Editing a nanobody against a Streptomyces DsbA family protein

The target is a DsbA family protein from an unclassified Streptomyces, and the sequence used may be a single domain of it. The site is largely helical, with nonpolar side chains set among charged ones and strands along one edge.

Target sequence: MSDSTPAAPVVLDVWCELQCPDCHQALTDVHALRAKYGDRLDVRLRHFPLEKHKHAHAAAQAAEEAAAQGKDWPYIEAVLARTADLARTGEPLLIEVARELGLDAEEMDTALIDGRHMLIVDADQAEGKAIGVTGTPTYVIADERLDGGKSQDGLRERIEEIADRLLAERG

Starting nanobody (VHH): QLQLVESGGGLVQAGGSMRLSCAASGSTDSSASGWHRQAPGKQRELVAAILEEYEKYDDSVKGRFTISRDNTKNTVYLQMNSLKVEDTAVYYCARVVRRRRGSLVYWGQGTQVTVSS

Folding the sequences together gives this model.
Amino acid sequence: MSDSTPAAPVVLDVWCELQCPDCHQALTDVHALRAKYGDRLDVRLRHFPLEKHKHAHAAAQAAEEAAAQGKDWPYIEAVLARTADLARTGEPLLIEVARELGLDAEEMDTALIDGRHMLIVDADQAEGKAIGVTGTPTYVIADERLDGGKSQDGLRERIEEIADRLLAERG
Amino acid sequence: QLQLVESGGGLVQAGGSMRLSCAASGSTDSSASGWHRQAPGKQRELVAAILEEYEKYDDSVKGRFTISRDNTKNTVYLQMNSLKVEDTAVYYCARVVRRRRGSLVYWGQGTQVTVSS
């Protein structure tokens, strides 16, 4: 134990997938939370591709490749802004977004073919199921699971209440 | 750092069987382990994965390949039965480790499996 060590950030897991329009709507709250807490809150996207969304798994793999190339959140946000296009077009859209962001689109295409990120996405999905995630978006903070899929009324406020308490306890 | 060592590959006749092993040096929690393969001139592809709650297989190997693990030996296995010439490839084991910021995949060096007709 060291009293001089800076406290670890509060972790907020957002279980989400990139073909989900409710996850797109959730970006407003994610942006607000990141702006309010800065480095004191670590907002992490956790993959939970829904079976009904044909391209969600590929989009999650593409997000992992974008992260490997250094642009995780910009890629996630760009794809989420186009969920209807993703549903209609599939992998060509994922590659187009990579190109638009200046990523290596040929490497993105290769990553979707060779499956280098499939195991990461499957591992997240399995963990999500094990902790009771059934839909997206679902927020997890301090072991509390908050369902954001139908209505987000009061959800950001509840997340802030928990985060403020944890930060006060840490000090 | 986690290191993965594959073993068990080699030459086998079509219809035969082979067991690949992937031993990990170092003790780390792993959320998933798997086997990928890369045939000559082709991209690497997932063959089988094992997670805490289930196993997953590529359609081309279902019913013929079985992934398993022995946590006391920190080792993951791929039992390959009814092998076909099309299964010829370098087989790589992979292990996913969850970190504070995302996940990392560790890869072995690969082991050659050659299926002769």

Residues are numbered sequentially along each chain, with no antibody numbering scheme. CDR1, CDR2 and CDR3 are the binder's variable loops, and every edit is made to the binder. All structures and outcomes here come from computer prediction, and none is measured.

Round 1. Problem: What do lysine 56 to histidine and arginine 98 to glutamine do to the interaction with the target? Solution: They are predicted to loosen it. In CDR2, Lys56 forms a salt bridge with target Asp122, while histidine finds no lasting partner. In CDR3, Arg98 trades its salt bridge with target Asp124 for a glutamine hydrogen bond to target Glu127. Losing positive charge opposite this acidic helix is a likely cause, though the two edits cannot be separated. The starting design remains the running best.

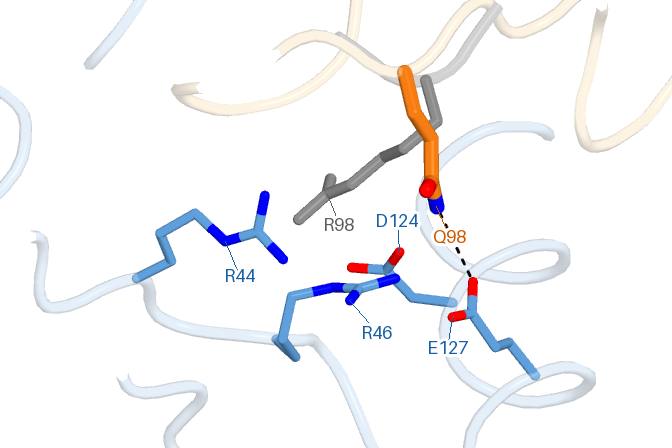
Arginine 98 to glutamine, with the old side chain in gray, the new in orange, and target Arg44, Arg46, Asp124 and Glu127 in blue. These views use one predicted model apiece and draw its polar contacts as dashes; some don't hold up in repeat predictions, and the text doesn't count them.

Round 2. Problem: Do valine 96 to leucine and serine 103 to glycine, both in CDR3, hurt or help binding? Solution: They help, according to the prediction. Leu96 rests against target Leu119 and Ile120 as valine does, while Gly103 gives up most of serine's contact with Ile120. The binder's framework Arg44 also comes to lie against target Asp114. The larger leucine may fill the nonpolar patch better, but neither edit is tested alone. Both are carried forward.

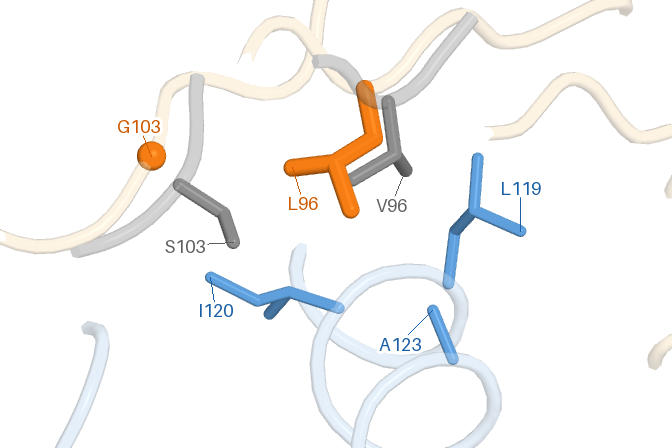
Valine 96 to leucine and serine 103 to glycine, with target Leu119, Ile120 and Ala123.

Round 3. Problem: Does tyrosine 54 to glycine reduce binding? Solution: No, it greatly increases predicted binding. Tyr54 in CDR2 lies against target Ala126, and glycine makes no lasting contact. Binder Glu52 and Glu53 now settle against Ala126 instead, and binder Val105 reaches target Leu119. Removing the ring, or freeing the backbone, may let the neighboring residues sit closer to the helix. This variant becomes the running best.

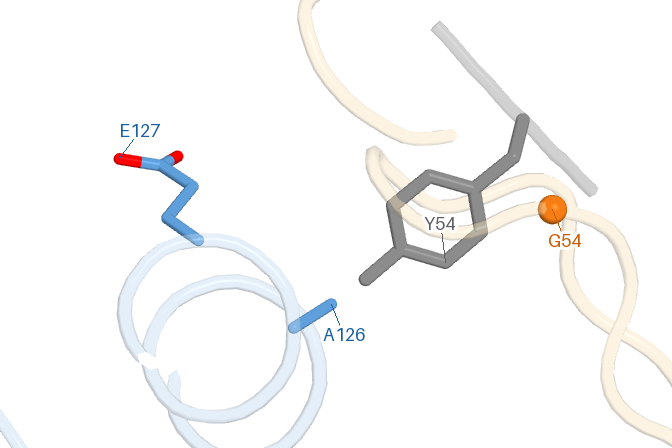
Tyrosine 54 to glycine, with target Ala126 and Glu127.

Round 4. Problem: Where does the variant with arginine 100 to glutamine and valine 105 to phenylalanine stand relative to the running best? Solution: Far behind in predicted binding. In CDR3, position 100 loses its backbone hydrogen bond to target Arg44, and Phe105 meets target Arg116 and Leu119 where valine covers Leu119 and Ile120. The binder shifts, gaining contacts around target Ala63 and Glu64 but losing a framework hydrogen bond to target Ile113 and the packing of its own Glu52. The ring may be too bulky here, though either edit could contribute. Neither is kept.

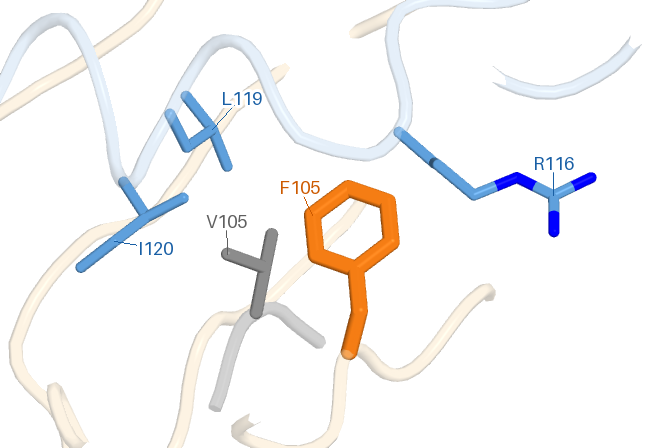
Valine 105 to phenylalanine, with target Arg116, Leu119 and Ile120.

Round 5. Problem: Up, down or flat: how does binding respond to serine 33 to aspartate and arginine 100 to alanine? Solution: The prediction is flat. Position 33 in CDR1 only grazes target Leu119 in either form. Ala100 keeps the hydrogen bond to target Arg44, which uses the binder's backbone and so need not depend on an arginine side chain. Binder Val105 loses contact with target Ile120, and framework Trp107 loses its hydrogen bond to target Arg116, at no evident net cost. The running best is unchanged.

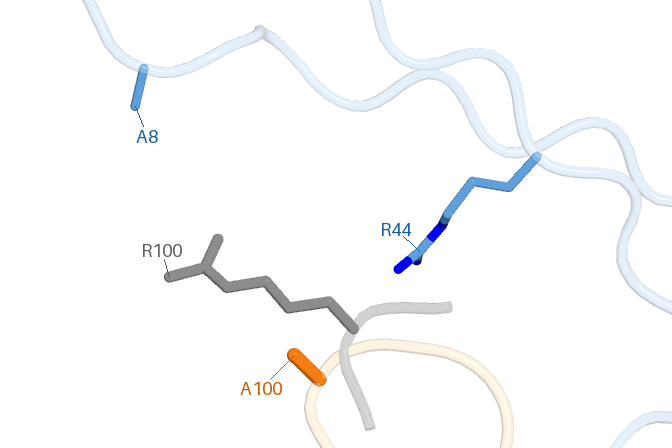
Arginine 100 to alanine, with target Ala8 and Arg44.

Round 6. Problem: What does alanine 32 to valine do to the interaction? Solution: It loosens the modelled interaction. Ala32 in CDR1 sits against target Leu119. Valine keeps that contact and adds target Ala123, but binder Trp107 loses its hydrogen bond to the backbone of target Arg116. That bond also disappears in round 5 without a penalty, so crowding by the branched side chain may be the better explanation. Alanine stays.

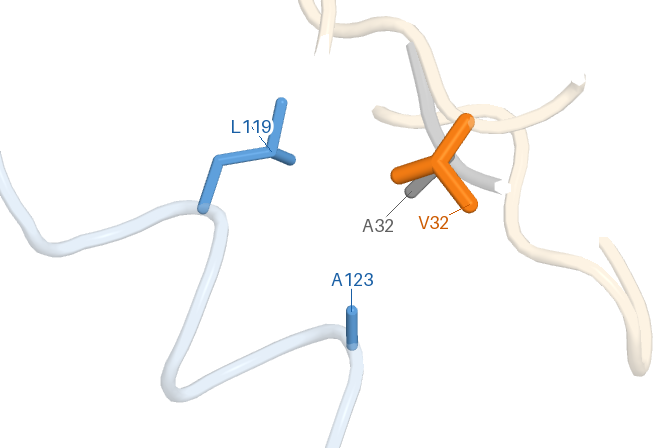
Alanine 32 to valine, with target Leu119 and Ala123.

Round 7. Problem: Do glutamate 53 to glutamine and alanine 94 to serine hurt or help binding? Solution: They hurt predicted binding badly. Gln53 in CDR2 keeps glutamate's contacts with target Ala126 and Lys129 and adds Ala130, while position 94 in CDR3 still only brushes target Leu119. Binder Val105 lifts away from target Leu119 and Ile120, although binder Arg101 gains a salt bridge with target Asp72. The lost nonpolar packing, or the missing negative charge beside Lys129, could be responsible. Both edits are dropped.

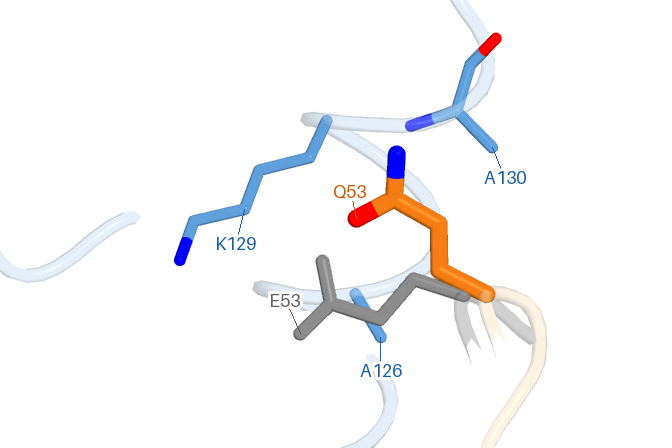
Glutamate 53 to glutamine, with target Ala126, Lys129 and Ala130.

Round 8. Problem: Does arginine 98 to glycine reduce binding? Solution: Yes, predicted binding falls sharply. In the running best, Arg98 forms salt bridges with target Asp124 and Glu127, despite lying near the positive target Arg46. Glycine replaces neither bridge. Binder Glu52, Arg101 and Val105 also lose their respective contacts with target Ala126, Asp42 and Leu119. This lone edit suggests that Arg98 anchors CDR3 on the acidic pair, and glycine's flexibility may add to the damage. Arginine stays.

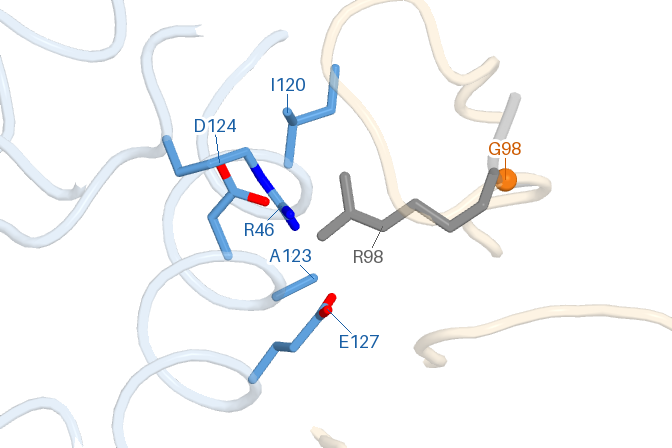
Arginine 98 to glycine, with target Arg46, Asp124 and Glu127.

Round 9. Problem: Where do lysine 56 to asparagine and arginine 101 to tyrosine place the binder relative to the running best? Solution: Far behind, as modelled. Asn56 loses lysine's salt bridge with target Asp122. In CDR3, Tyr101 loses arginine's bridge with target Asp42 and only skims that residue and target Arg44. Neutral side chains cannot replace these charge pairs, but losing them together does not show that both matter. The running best stands.

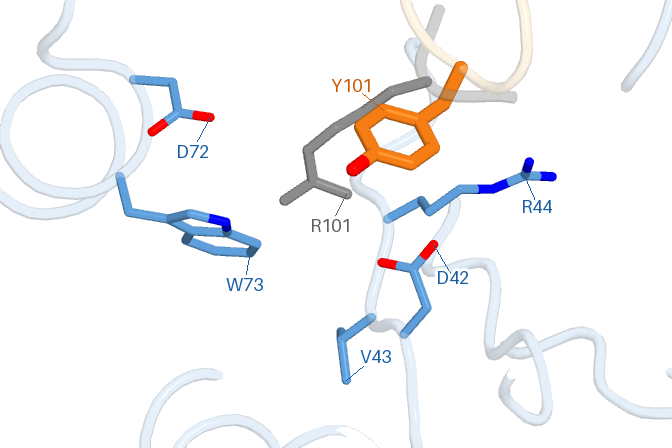
Arginine 101 to tyrosine, with target Asp42, Arg44 and Asp72.

Round 10. Problem: Is binding up, down or flat with arginine 101 to leucine and glycine 102 to tryptophan? Solution: Predicted binding is steeply down. Leu101 has no stable contact to replace the salt bridge with target Asp42. Gly102 lightly touches target Ile120, whereas tryptophan lies against target Ala67. Binder Arg98 loses its bridge to target Glu127, and binder Trp107 its hydrogen bond to target Arg116. A large ring in place of glycine may distort CDR3, though that edit is not isolated. Neither is carried forward.

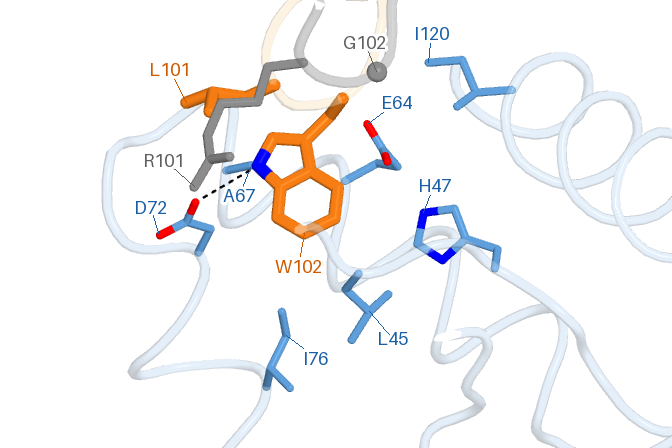
Arginine 101 to leucine and glycine 102 to tryptophan, with target residues including Ala67 and Ile120.

Round 11. Problem: What do arginine 98 to tryptophan and arginine 101 to tyrosine do to the interaction? Solution: They are predicted to loosen it greatly. Trp98 hardly reaches target Asp124, and Tyr101 has no consistent partner, so the salt bridges with target Asp124, Glu127 and Asp42 are all gone. Read alongside round 8, this suggests that bulk cannot stand in for positive charge at position 98. Both arginines remain.

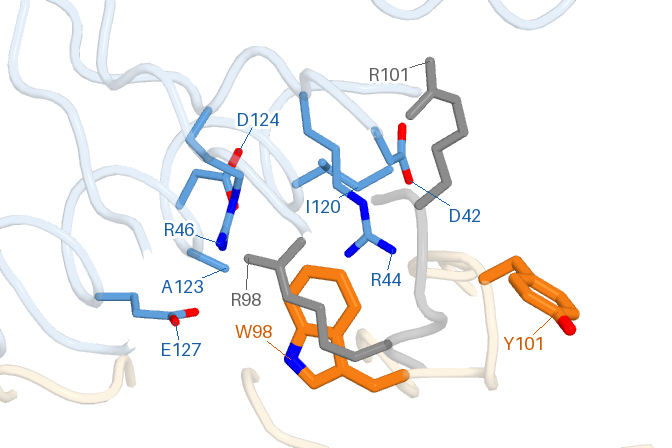
Arginine 98 to tryptophan and arginine 101 to tyrosine, with target residues including Asp42, Asp124 and Glu127.

Round 12. Problem: Do aspartate 29 to threonine and glutamate 52 to valine hurt or help binding? Solution: They help computed binding. Position 29 in CDR1 has no stable contact with the target before or after. In CDR2, Val52 rests on target Ala126 and Glu127, just as glutamate does. Valine plausibly suits the alanine better and removes a negative charge beside Glu127, although the edit at 29 may also contribute. Both join the running best.

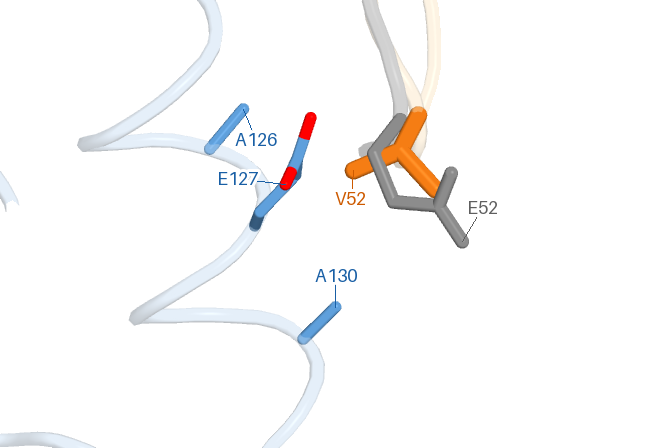
Glutamate 52 to valine, with target Ala126, Glu127 and Ala130.

Round 13. Problem: Does arginine 101 to glycine reduce binding? Solution: No, binding is expected to hold. The salt bridge with target Asp42 disappears, and the Gly101 backbone forms a hydrogen bond to target Arg46. The bridge therefore seems dispensable or replaceable. The losses in rounds 9 to 11 may owe more to the accompanying edits, or to a bulky uncharged residue at 101. With no gain, the edit is not kept.

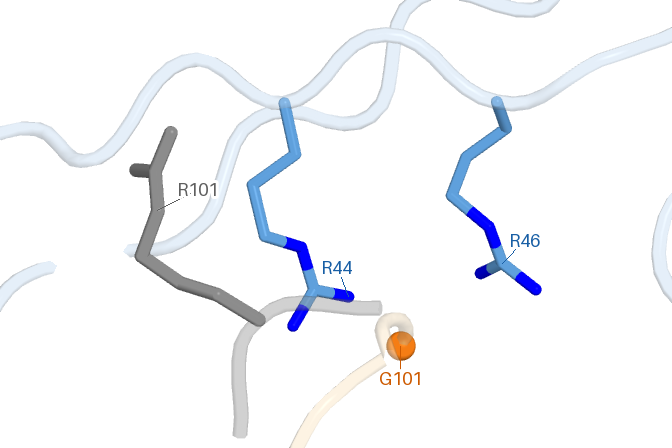
Arginine 101 to glycine, with target Arg44 and Arg46 and the old binder superimposed on the new pose.

Round 14. Problem: Where does the arginine 100 to glycine variant stand relative to the running best? Solution: Level with it in predicted binding. Gly100 loses the backbone hydrogen bond to target Arg44, while binder Arg101 gains contact with target Val11 and a salt bridge with target Asp13, which may compensate. As in round 5, the side chain at 100 appears to matter little. The running best stays as it is.

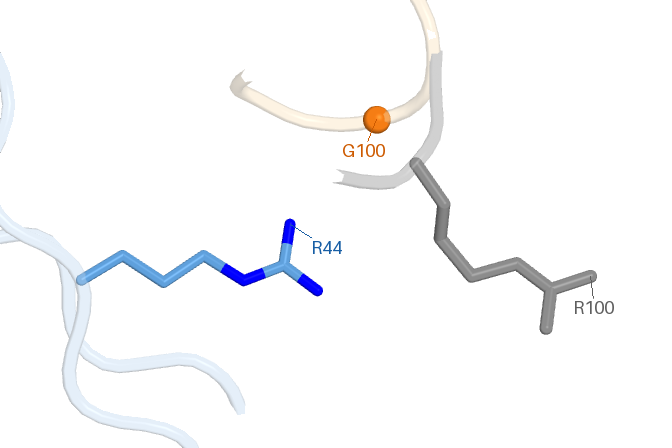
Arginine 100 to glycine, with target Arg44.

Round 15. Problem: Up, down or flat: how do arginine 95 to leucine and leucine 96 to arginine affect binding? Solution: Far down, in the prediction. Position 95 in CDR3 only grazes target Leu119 either way. Arg96 keeps Leu119, exchanges target Ile120 for Ala123, and forms salt bridges with target Asp124 and Glu127 close to target Arg46. Meanwhile binder Arg98 loses its bridge to Asp124, and framework Gln43 its hydrogen bond to target Glu91. The new arginine may compete with Arg98 while spoiling nonpolar packing, though the edit at 95 could share the blame. Both are discarded.

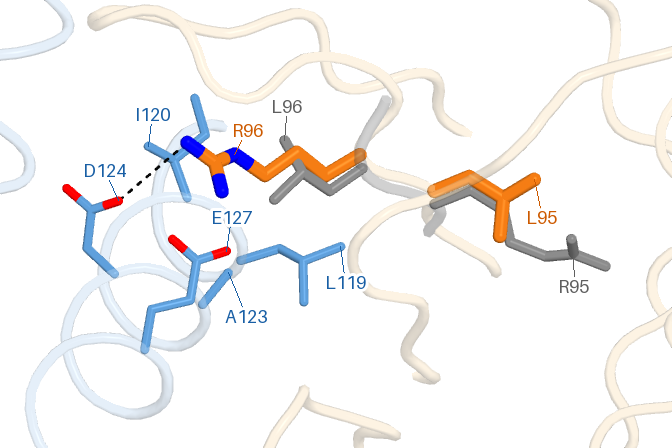
Arginine 95 to leucine and leucine 96 to arginine, with target Leu119, Ile120, Ala123, Asp124 and Glu127.

Round 16. Problem: What do glutamate 53 to aspartate and arginine 101 to glycine do to the interaction? Solution: Nothing notable; the modelled interaction holds. Glu53 by now only brushes target Ala126 and Lys129, and the shorter aspartate rests against Ala126 with the same negative charge. Gly101 gives up the bridge with target Asp42 and just skims target Arg44, in keeping with glycine's tolerance in round 13. Neither edit is adopted.

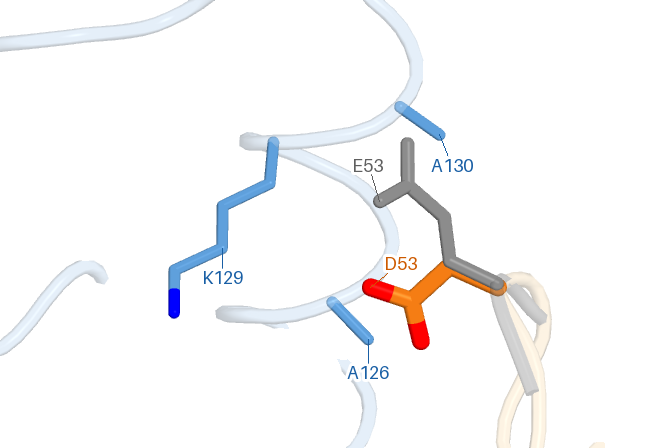
Glutamate 53 to aspartate, with target Ala126, Lys129 and Ala130.

Round 17. Problem: Do lysine 56 to threonine and arginine 98 to leucine reduce binding? Solution: Yes, they greatly reduce predicted binding. Neither new side chain stays in contact with the target, so the bridges to its Asp122, Asp124 and Glu127 vanish. Binder Arg100 and Arg101 also let go of target Arg44 and Asp42. As in round 1, the acidic helix appears to need positive partners. The running best is retained.

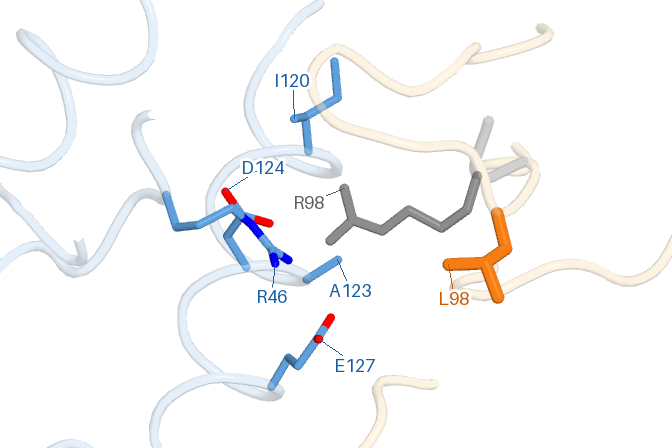
Arginine 98 to leucine, with target Arg46, Asp124 and Glu127.

The best design overall comes from round 12. It carries aspartate 29 to threonine, glutamate 52 to valine, tyrosine 54 to glycine, valine 96 to leucine and serine 103 to glycine. It is predicted to bind far better than the start, and its interface is modelled with confidence.

Final sequence: QLQLVESGGGLVQAGGSMRLSCAASGSTTSSASGWHRQAPGKQRELVAAILVEGEKYDDSVKGRFTISRDNTKNTVYLQMNSLKVEDTAVYYCARLVRRRRGGLVYWGQGTQVTVSS

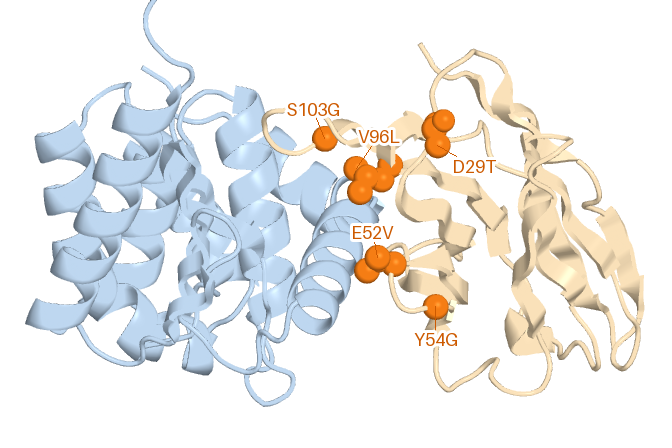
The whole final complex, with the target in pale blue, the binder in pale orange and the side chains that differ from the start as orange spheres.

For this target, the predictions favor moderately sized nonpolar side chains on its Leu119 and Ile120, with positive charges facing the nearby acids. Binder Ala32, Leu96 and Val105 supply that packing. Arg98, paired with target Asp124 and Glu127, is the best supported charge. Lys56, paired with target Asp122, also looks worth keeping, though it is never edited alone. Near target Ala126, the predictions favor glycine at binder position 54 and, less certainly, valine at 52 and an acidic residue at 53. The binder's framework residues His36, Gln43, Arg44 and Trp107 add contacts that no edit tests directly.

The predictions tolerate glycine at binder position 100 or 101. They disfavor removing Arg98 or enlarging Ala32 to valine, and paired edits also warn against arginine at 96 and aromatic rings at 101, 102 or 105. On this surface, a larger side chain that adds a contact often does so at the expense of others.